The target was a sigma-70 family RNA polymerase sigma factor from Chloroflexota, one of the proteins that direct bacterial RNA polymerase to promoters. The site was a broad, mostly helical surface that included the target's N-terminal loop, and the binder was a 79-residue miniprotein with five helices. Every structure and outcome described here was computed, and none was measured.

Target sequence: MMIVITLPDISTEDRLLTQARAGDQIAIMEIYESYFSPVYQYLRMRVESRQEAEDIAGDVFLKFIEAVKGRNAPRHSLRGWLFKVARTELSKHYGKSKQFTTTTLDEWLPASGNTEPEVMFLRTLHTERARHALRMLAEEQQEVLILRFGQALSLQETADIMGKSVSAVKSLQFRAVNTLRKILGEMQEGLADG

Starting binder sequence: MKISPDELVYAIIKESKSKEGNPAGALLLYFIAQILGADEEVLEEAKKILRENYKKFKKLIKDSKKSKSFKKFLKALFS

Structure prediction before any mutation:
């Protein structure tokens, strides 16, 4: 079942963040209820276990309250802060060297039927092509696409989350998009037919 | 063989409503449709479908409130 991306608009986010930084408990609860699902969706792309994704997402919001009380909460870009913390909490649980870092994105794609391809149906081919193209991307290429396109984060916010310069994020995004287009274009042309 | 962006949106709809249910798959198909240059109207329709899982959203949030992390969250919030 799909948990959709439902980030509040920027003006709503800025209001909630201002209220939360002032200790407004209602605003903090609204932040939980408005951002839990987007954070969960991000984590679900990185972990197989629904329960682990829910637990890590909960820890993100505990970290937010701790930041508010410790006067370390962000002044701007609540969404950027939440995803940065989510990435950090994920790293604490699995580490970057774990096997999930190289293939995690494509493992949540649905298989057509069992694991055996239903090779006679076009819809099976669409899913398999998407899965193949993603496997050709490096983990960081996959992550930049998710942050920039799935979560609508700015280049600066993405750079901060990934620990990279804006220039590096621009280059990574450009290469990721071009690689996807190349792979999907080759599969569309059926280059193996010769 | 070519994949039109419209056909990819229909795959997103199917994956979103599958009883096997892999919600992350529908999101990925949306990214791919966007990269392939699907029409803005088609992408918006797909986004509406992804958002209409709001009931599951509330259940997810409700279930999350049973976790140990949420209990710590409440204690921190009201202490």
């Amino acid at each position: 079942m799909m948990i959709v991306i439902t980030l509040p608009d920027i003006s709503t986010e800025d209001r909630l963040l201002t209220q939360a930084r002032a200790g407004d408990q209602i605003a903090i609860m609204e932040i939980y209820e408005s951002y839990f699902s987007p954070v969960y969706q991000y984590l679900r792309m990185r972990v197989e276990s629904r329960q682990e994704a829910e637990d890590i997402a909960g820890d993100v919001f505990l970290k937010f309250i701790e930041a508010v009380k410790g006067r370390n909460a962000p002044r701007h870009s609540l969404r950027g802060w939440l995803f940065k913390v989510a990435r950090t909490e994920l790293s604490k649980h699995y580490g970057k060297s774990k096997q999930f870092t190289t293939t995690t994105l494509d493992e949540w794609l649905p298989a057509s039927g069992n694991t055996e391809p239903e090779v006679m149906f076009l819809r099976t081919l669409h899913t398999e092509r998407a899965r193949h193209a993603l496997r050709m991307l490096a983990e960081e290429q996959q992550e930049v696409l998710i942050l920039r396109f799935g979560q609508a984060l700015s280049l600066q916010e993405t750079a901060d989350i990934m620990g990279k310069s804006v220039s590096a994020v621009k280059s990574l995004q450009f290469r990721a998009v071009n690689t996807l287009r190349k792979i999907l274009g080759e599969m569309q042309e059926g280059l193996a037919d010769g | 063989m070519k994949i039109s962006p419209d056909e990819l949106v229909y795959a997103i709809i199917k994956e979103s409503k599958s009883k096997e249910g892999n919600p992350a798959g529908a999101l990925l198909l949306y990214f791919i449709a966007q990269i392939l240059g699907a029409d803005e109207e088609v992408l918006e329709e797909a986004k509406k479908i992804l958002r209409e899982n709001y009931k599951k959203f509330k259940k997810l949030i409700k279930d999350s409130k049973k976790s140990k992390s949420f209990k710590k969250f409440l204690k921190a919030l009201f202490s």

Each mutant was compared with the parent sequence, meaning the best design up to that point. Substitutions always refer to the binder.

The first mutant combined N22I, F31I, I32Y and I35W. Binder Asn22, in a loop, lay against target Trp108. On the binder's second helix, Phe31 met target Phe149, Ile32 grazed target Ala130 and Leu184, and Ile35 touched target Val177 while its backbone hydrogen-bonded to Arg181. Computed binding went down. No reliable model of the complex emerged, so the loss could not be traced to any one substitution.

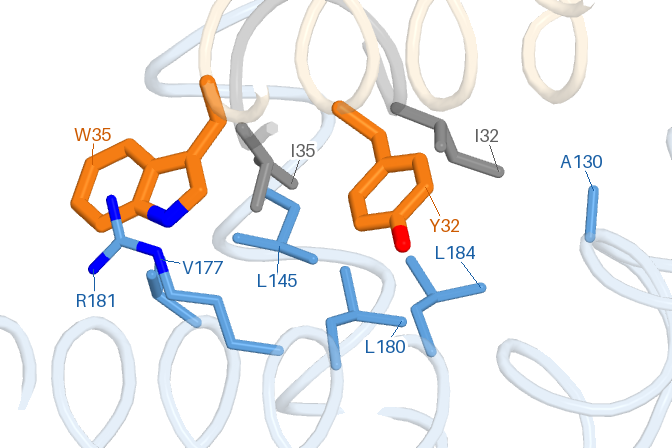
I35W and I32Y laid onto the parent's pose near target Val177, Leu180 and Leu184, with old side chains gray, new ones orange and target residues blue. Throughout, dashed lines are the polar contacts of just the one model drawn; some don't hold up in repeat predictions, and the text doesn't count them.

I32V and I35M changed the same isoleucines, near target Leu184 and Val177. This mutant scored level with the parent sequence and was not kept. Binder Val32 rested on target Leu180, and Met35 preserved the contact with target Val177. This hydrophobic patch apparently accepted modest changes among nonpolar side chains.

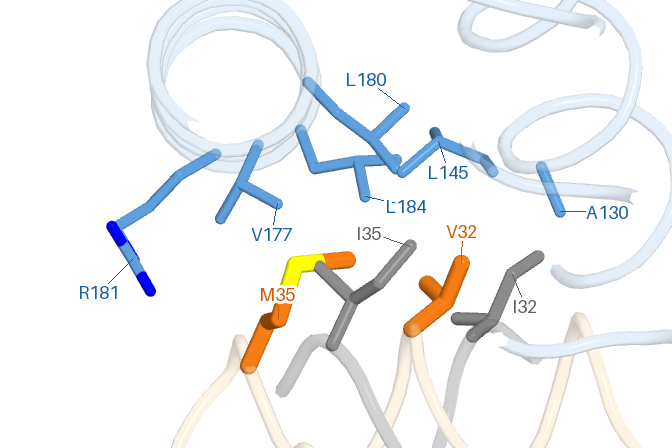
I35M and I32V beside target Val177, Leu180, Arg181 and Leu184.

Next came L28Y and F31Y, where binder Leu28 touched target Trp108 and Leu134, and Phe31 touched target Phe149. The pair scored below the parent sequence and could not be placed with confidence. Tyrosine may have brought too much bulk, or a hydroxyl without a partner, to a largely nonpolar surface.

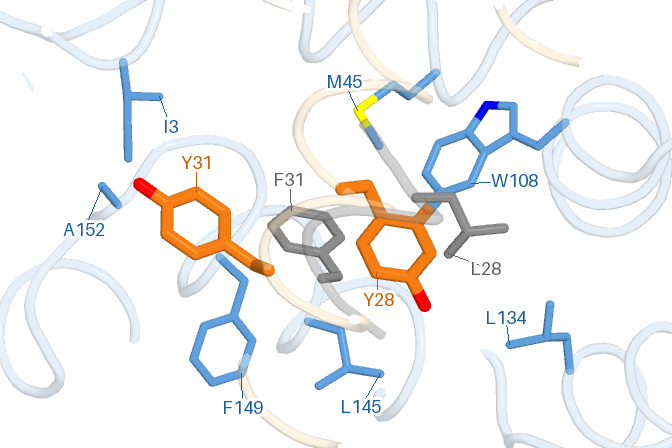
L28Y and F31Y with target Trp108, Leu134, Leu145 and Phe149.

K56N replaced a lysine on the binder's third helix that had no lasting contact with the target. Computed binding was essentially unchanged, and the parent sequence stayed. The asparagine found no partner either, which probably explains why losing the charge mattered so little.

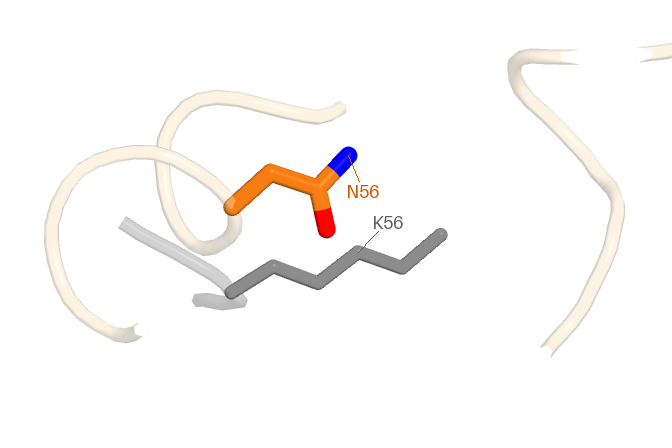
K56N, with the old binder laid onto the new pose and no target residue near enough to draw.

G21Q added a side chain at a binder loop position that did not consistently reach the target. The modelled interface neither improved nor deteriorated, and glycine was retained. Gln21 likewise made no stable contact, suggesting that extra length offered little here.

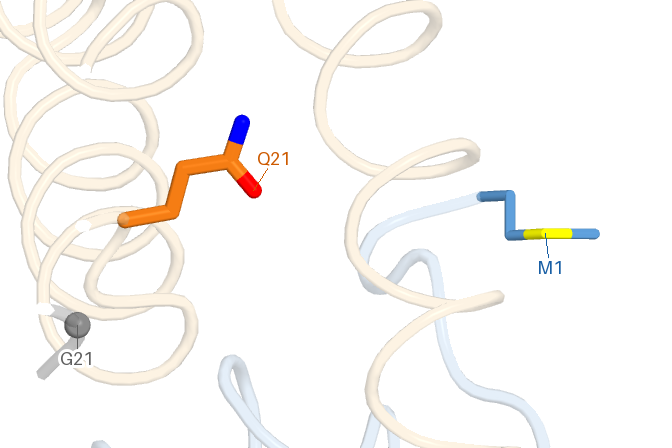
G21Q shown with target Met1.

S69K and A76K put lysines on the binder's fifth helix. Ser69 had touched target Gly58, while Ala76 had touched target Ile65 and made a backbone hydrogen bond to target Lys69. Computed binding went up, and both substitutions entered the parent sequence. In a shifted pose, binder Lys69 formed a salt bridge with target Asp59 and hydrogen-bonded to the backbone of Asp55. Binder Lys76 lay along target Leu62 and Ile65 and paired with Glu66. Lysine plausibly suited this surface because its hydrocarbon stem can cover nonpolar residues while its charged tip reaches nearby acids. Neither substitution was tested alone.

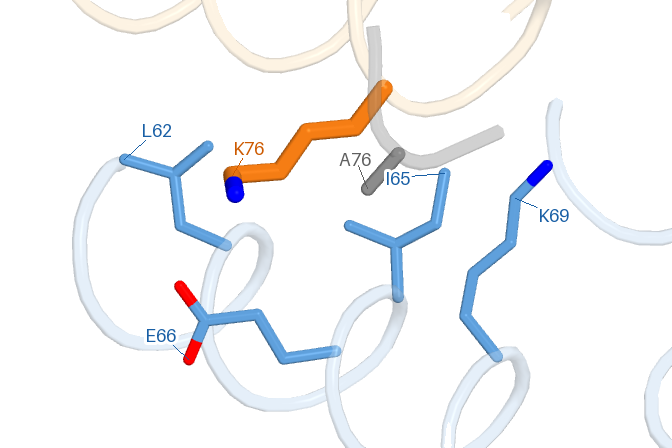
A76K among target Leu62, Ile65, Glu66 and Lys69.

Another mutant carried A11H, N22V, G25I and L60W. Binder Ala11 and Gly25 only brushed target Thr127 and Met45, respectively. Asn22 now sat against target Arg44 and Met45, and Leu60 against target Phe36, Ser37 and Tyr40. It scored far below the parent sequence, with no dependable pose. Larger side chains may have caused crowding, although the responsible position could not be identified.

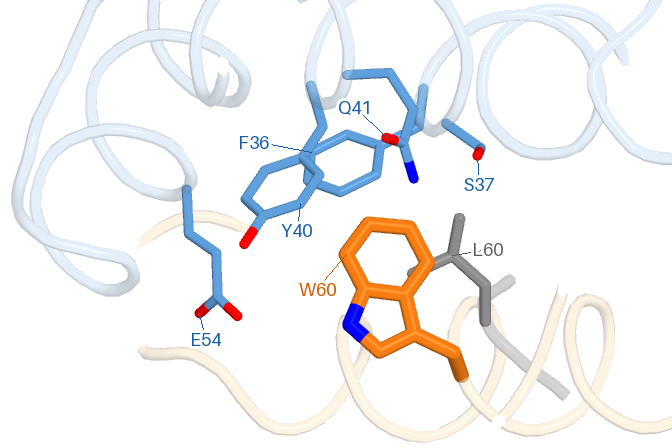
L60W with target Phe36, Ser37, Tyr40, Gln41 and Glu54.

Y10L, E20N, K69S and F70K were then made together. Binder Tyr10 touched target Arg123, and Phe70 touched target Met29 and Tyr32. Binder Glu20 and Lys69 formed salt bridges with target Arg44 and Asp59, respectively. Computed binding went down steeply, and the binder's placement became uncertain. Removing charge pairs while putting a charge on a hydrophobic patch was a plausible combined cause.

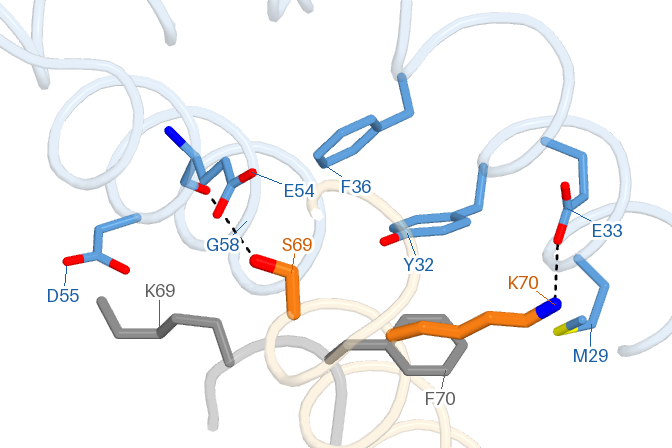
K69S and F70K near target Met29, Tyr32, Asp55 and Gly58.

F70Y added a hydroxyl to the binder ring that rested on target Met29 and Tyr32. The mutant roughly tied with the parent sequence and was set aside. Tyrosine kept the same partners, consistent with the shared aromatic ring doing the packing.

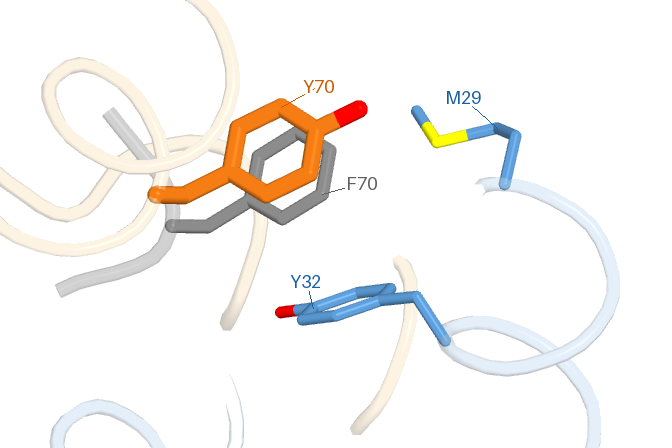
F70Y beside target Met29 and Tyr32.

The next set was M1F, S18Q, A24M and L27T. Binder Met1 grazed target Leu184 and Gly185, and Ser18 had no regular partner. Binder Ala24 lightly touched target Gln41, Met45 and Gln151, while Leu27 lay on target Val4 and Gly150. Computed binding held steady, and none was carried forward. Binder Met24 settled against target Gln41 and Met45, whereas Thr27 barely reached target Val4, and the other new residues made no stable contact. A gain and a loss may have cancelled.

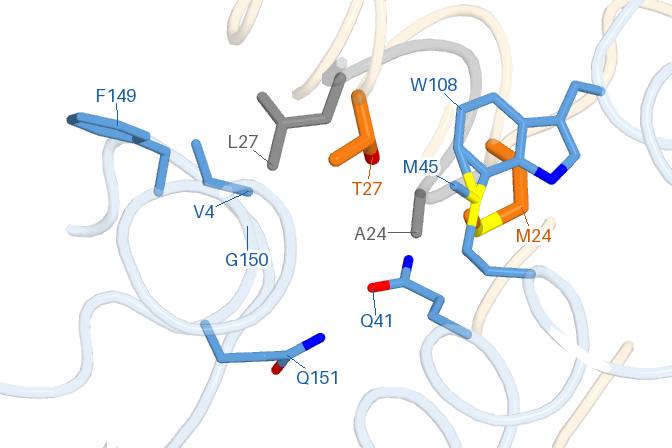
A24M and L27T with target Val4, Gln41, Met45 and Gly150.

L77I altered a binder leucine nestled against target Gln25, Ile28 and Ile65. It made no appreciable difference to the modelled interface, so leucine remained. Isoleucine preserved those contacts and added a backbone hydrogen bond to target Lys69. Either isomer seemed able to fill the space.

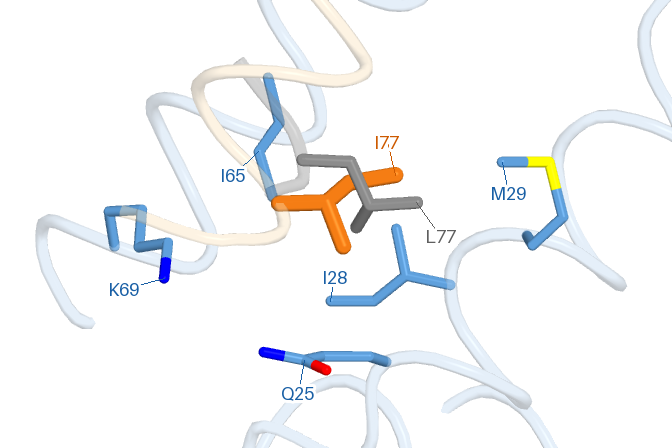
L77I among target Gln25, Ile28, Ile65 and Lys69.

R51K and F57Y were tried as a pair. Binder Arg51 skimmed target Met1 and Ile3, and Phe57 touched target Ile5 and Gln41. The mutant scored about the same as the parent sequence and was not adopted. Binder Lys51 leaned on target Ile3 and Tyr57 kept the old ring's partners, so the chemistry probably changed too little to matter.

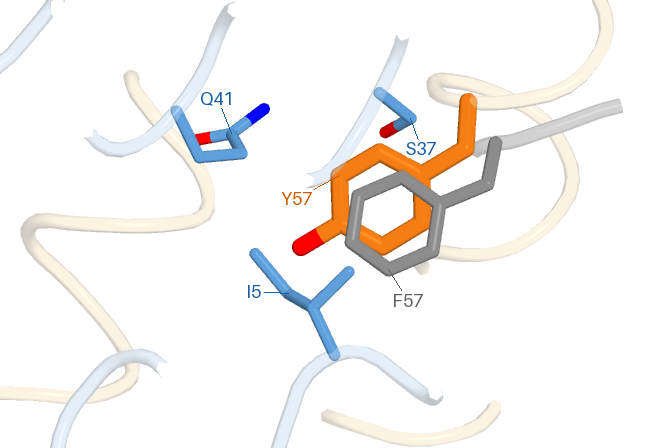
F57Y near target Ile5, Ser37 and Gln41.

L60E put an acid on the binder's fourth helix, where leucine had lain against target Phe36, Ser37 and Tyr40. The modelled interface improved greatly, and this mutant became the parent sequence. Binder Glu60 still packed against target Tyr40 but also hydrogen-bonded to it, formed a salt bridge with Arg44 and made a backbone hydrogen bond to Arg50. The likely lesson is that a position can look hydrophobic from its existing contacts while having polar partners within reach that leucine cannot use.

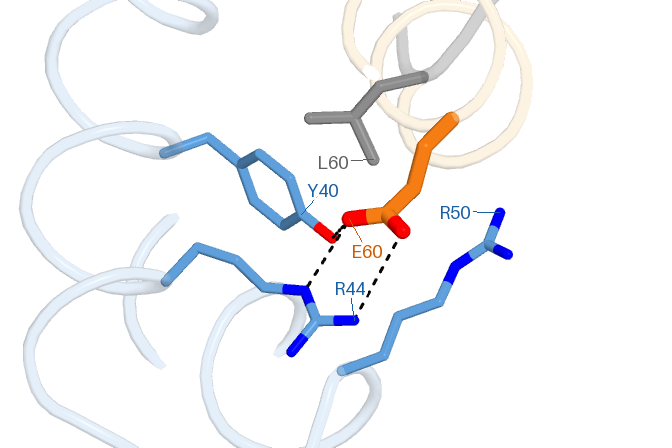
L60E with target Tyr40, Arg44 and Arg50, the old binder laid onto the new pose.

N22L replaced the binder loop asparagine, which in this parent sequence hydrogen-bonded to target Arg44. Computed binding went down sharply. Leu22 had no stable target contact, and nearby binder Ala24 and Leu27 lost their packing against target Arg44 and Gln41. Leucine resembles asparagine in shape but its side chain cannot hydrogen-bond, so the amide probably helped seat this loop. The earlier losses in mutants containing N22I or N22V fit that reading.

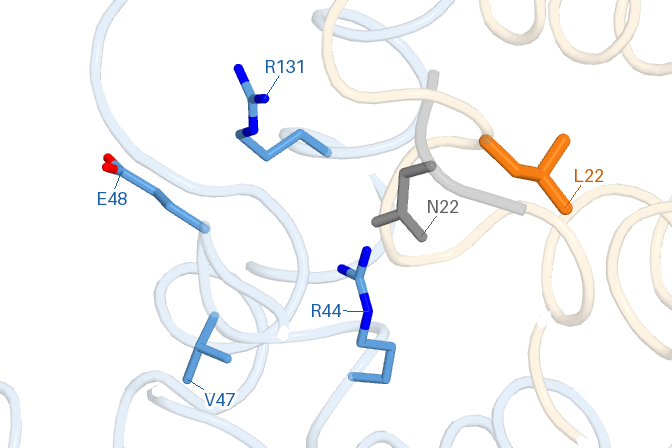
N22L near target Arg44, Val47, Glu48 and Arg131.

Near the binder's C-terminus, F78H exchanged a ring that rested on target Gln25 for a smaller, more polar one. The mutant scored above the parent sequence and replaced it. His78 only grazed target Gln25, while binder Lys76 regained packing against target Glu66 and some packing elsewhere was lost. These contacts did not clearly explain the gain.

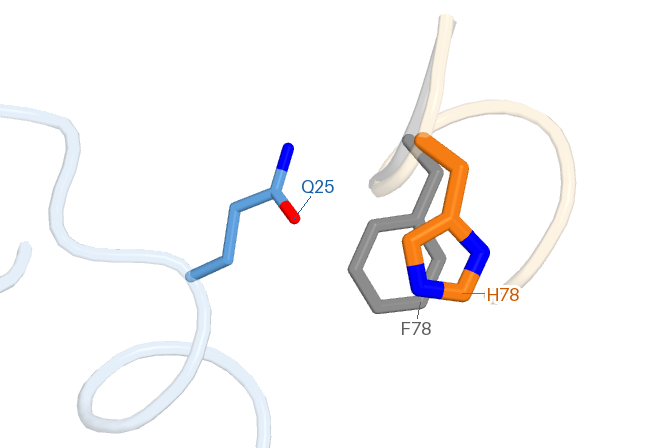
F78H beside target Gln25.

L27N changed a binder leucine that now touched target Ile3 and Met45. The modelled interface deteriorated, and the parent sequence stood. Binder Asn27 hydrogen-bonded to the backbones of target Ile3, Val4 and Gly150, but the pose shifted, and binder Ala24 and Phe31 lost contact with target Arg44 and Gly150. In this background, the new bonds may not have repaid the lost packing and the cost of stripping water from an amide.

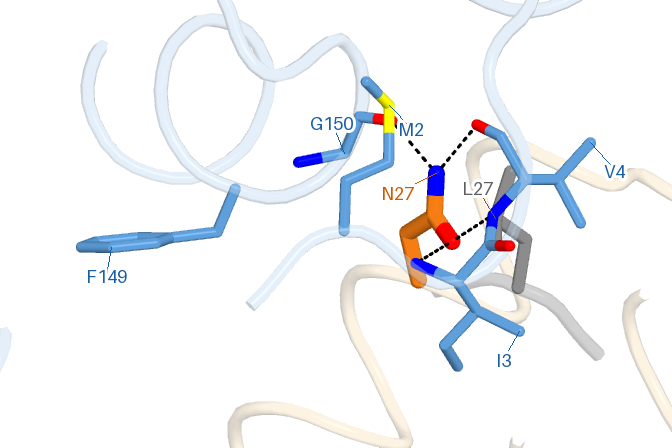
L27N with target Ile3, Val4 and Gly150, the old binder laid onto the new pose.

E7Q, Y30V, Y54L and I61G made up another mutant. Binder Glu7 brushed target Arg123 and His126, Tyr30 touched target Ile3, Tyr54 spanned target Met2 through Ile5, and Ile61 lay on target Phe36, Ser37 and Tyr40. The combination scored far below the parent sequence. In a shifted pose, binder Val30 had no stable contact, Leu54 kept only target Val4, and Gln7 and Gly61 hardly reached the target. Lost packing was the likely cause, perhaps compounded by glycine loosening the fourth helix.

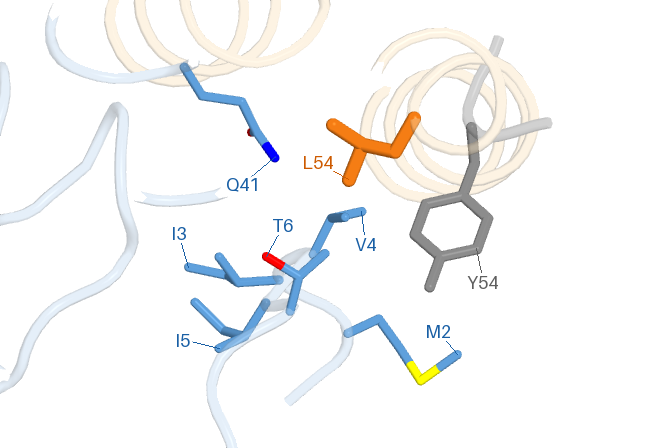
Y54L alongside target Met2, Ile3, Val4 and Ile5.

G25E, L27N, H78F and S79T were also combined. Binder Gly25 had no steady partner, Leu27 touched target Ile3 and Met45, His78 grazed target Gln25, and the Ser79 backbone hydrogen-bonded to target Lys69. Computed binding went up, and all four were kept. The pose shifted, with binder Glu25 lying against target Met45 and forming a salt bridge with Arg131. Binder Asn27 again bonded to the target backbone, Phe78 returned to target Gln25, and Thr79 barely reached target Lys69. Since L27N alone had been unfavorable and H78F undid an earlier gain, G25E was a plausible contributor. It was never tested alone, however, and the substitutions may have depended on one another.

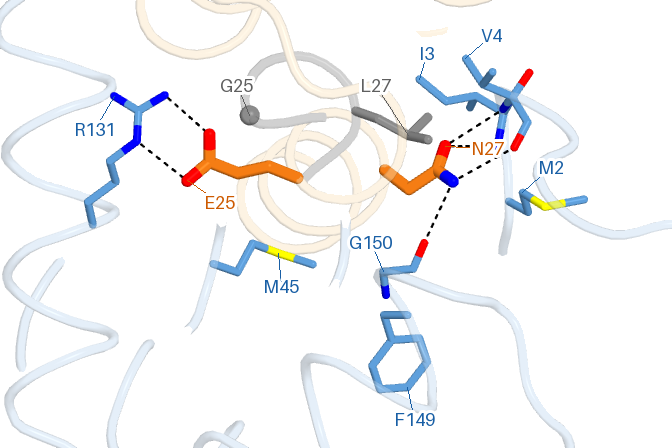
L27N and G25E with target Ile3, Val4, Met45, Arg131 and Gly150, the old binder laid onto the new pose.

That mutant was the best design overall. It scored far above the start, had a confidently predicted interface, and differed from the start by G25E, L27N, L60E, S69K, A76K and S79T.

Final binder sequence: MKISPDELVYAIIKESKSKEGNPAEANLLYFIAQILGADEEVLEEAKKILRENYKKFKKEIKDSKKSKKFKKFLKKLFT

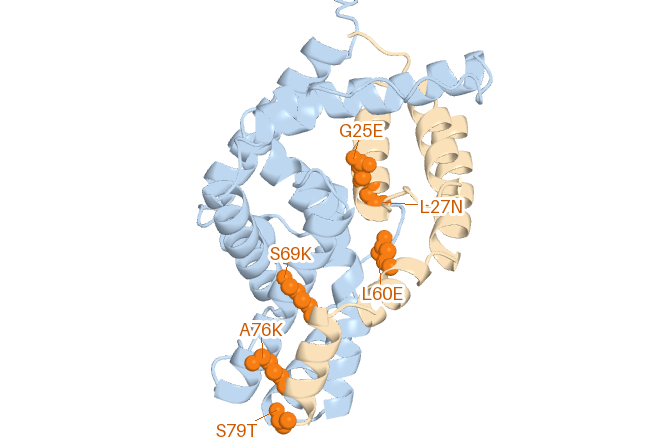
The whole final complex, with the target pale blue, the binder pale orange and side chains that differ from the start as orange spheres.

The predictions favored a binder that covered this target's hydrophobic patches and paired with the polar groups around them. On the binder's second helix, Leu28, Phe31, Ile32 and Ile35 covered target Leu134, Phe149, Val177 and Leu180. On the fifth, Phe70, Phe73 and Leu77 covered target Ile28, Tyr32 and Ile65, while binder Tyr30 and Tyr54 met the target's N-terminal loop. Nonpolar or aromatic side chains suited these positions, and conservative changes at 32, 35, 70 and 77 were tolerated without gain.

The clearest polar preferences were glutamate at binder position 60 and asparagine at 22. Their partners varied with the pose: in the final model, Glu60 hydrogen-bonded to target Ser37 and Gln41, and Asn22 to the backbone of target Gln41. Lysines at binder positions 69 and 76, facing target Asp59 and Glu66, were favored as a pair. Binder Glu25, facing target Arg131, and Asn27 were supported only as part of a combination. The predictions argued against an aliphatic side chain at 22 and, on the less direct evidence of combined substitutions, against bulkier aromatics in the second helix's hydrophobic patch, a charge at 70, or smaller side chains at 30, 54 and 61.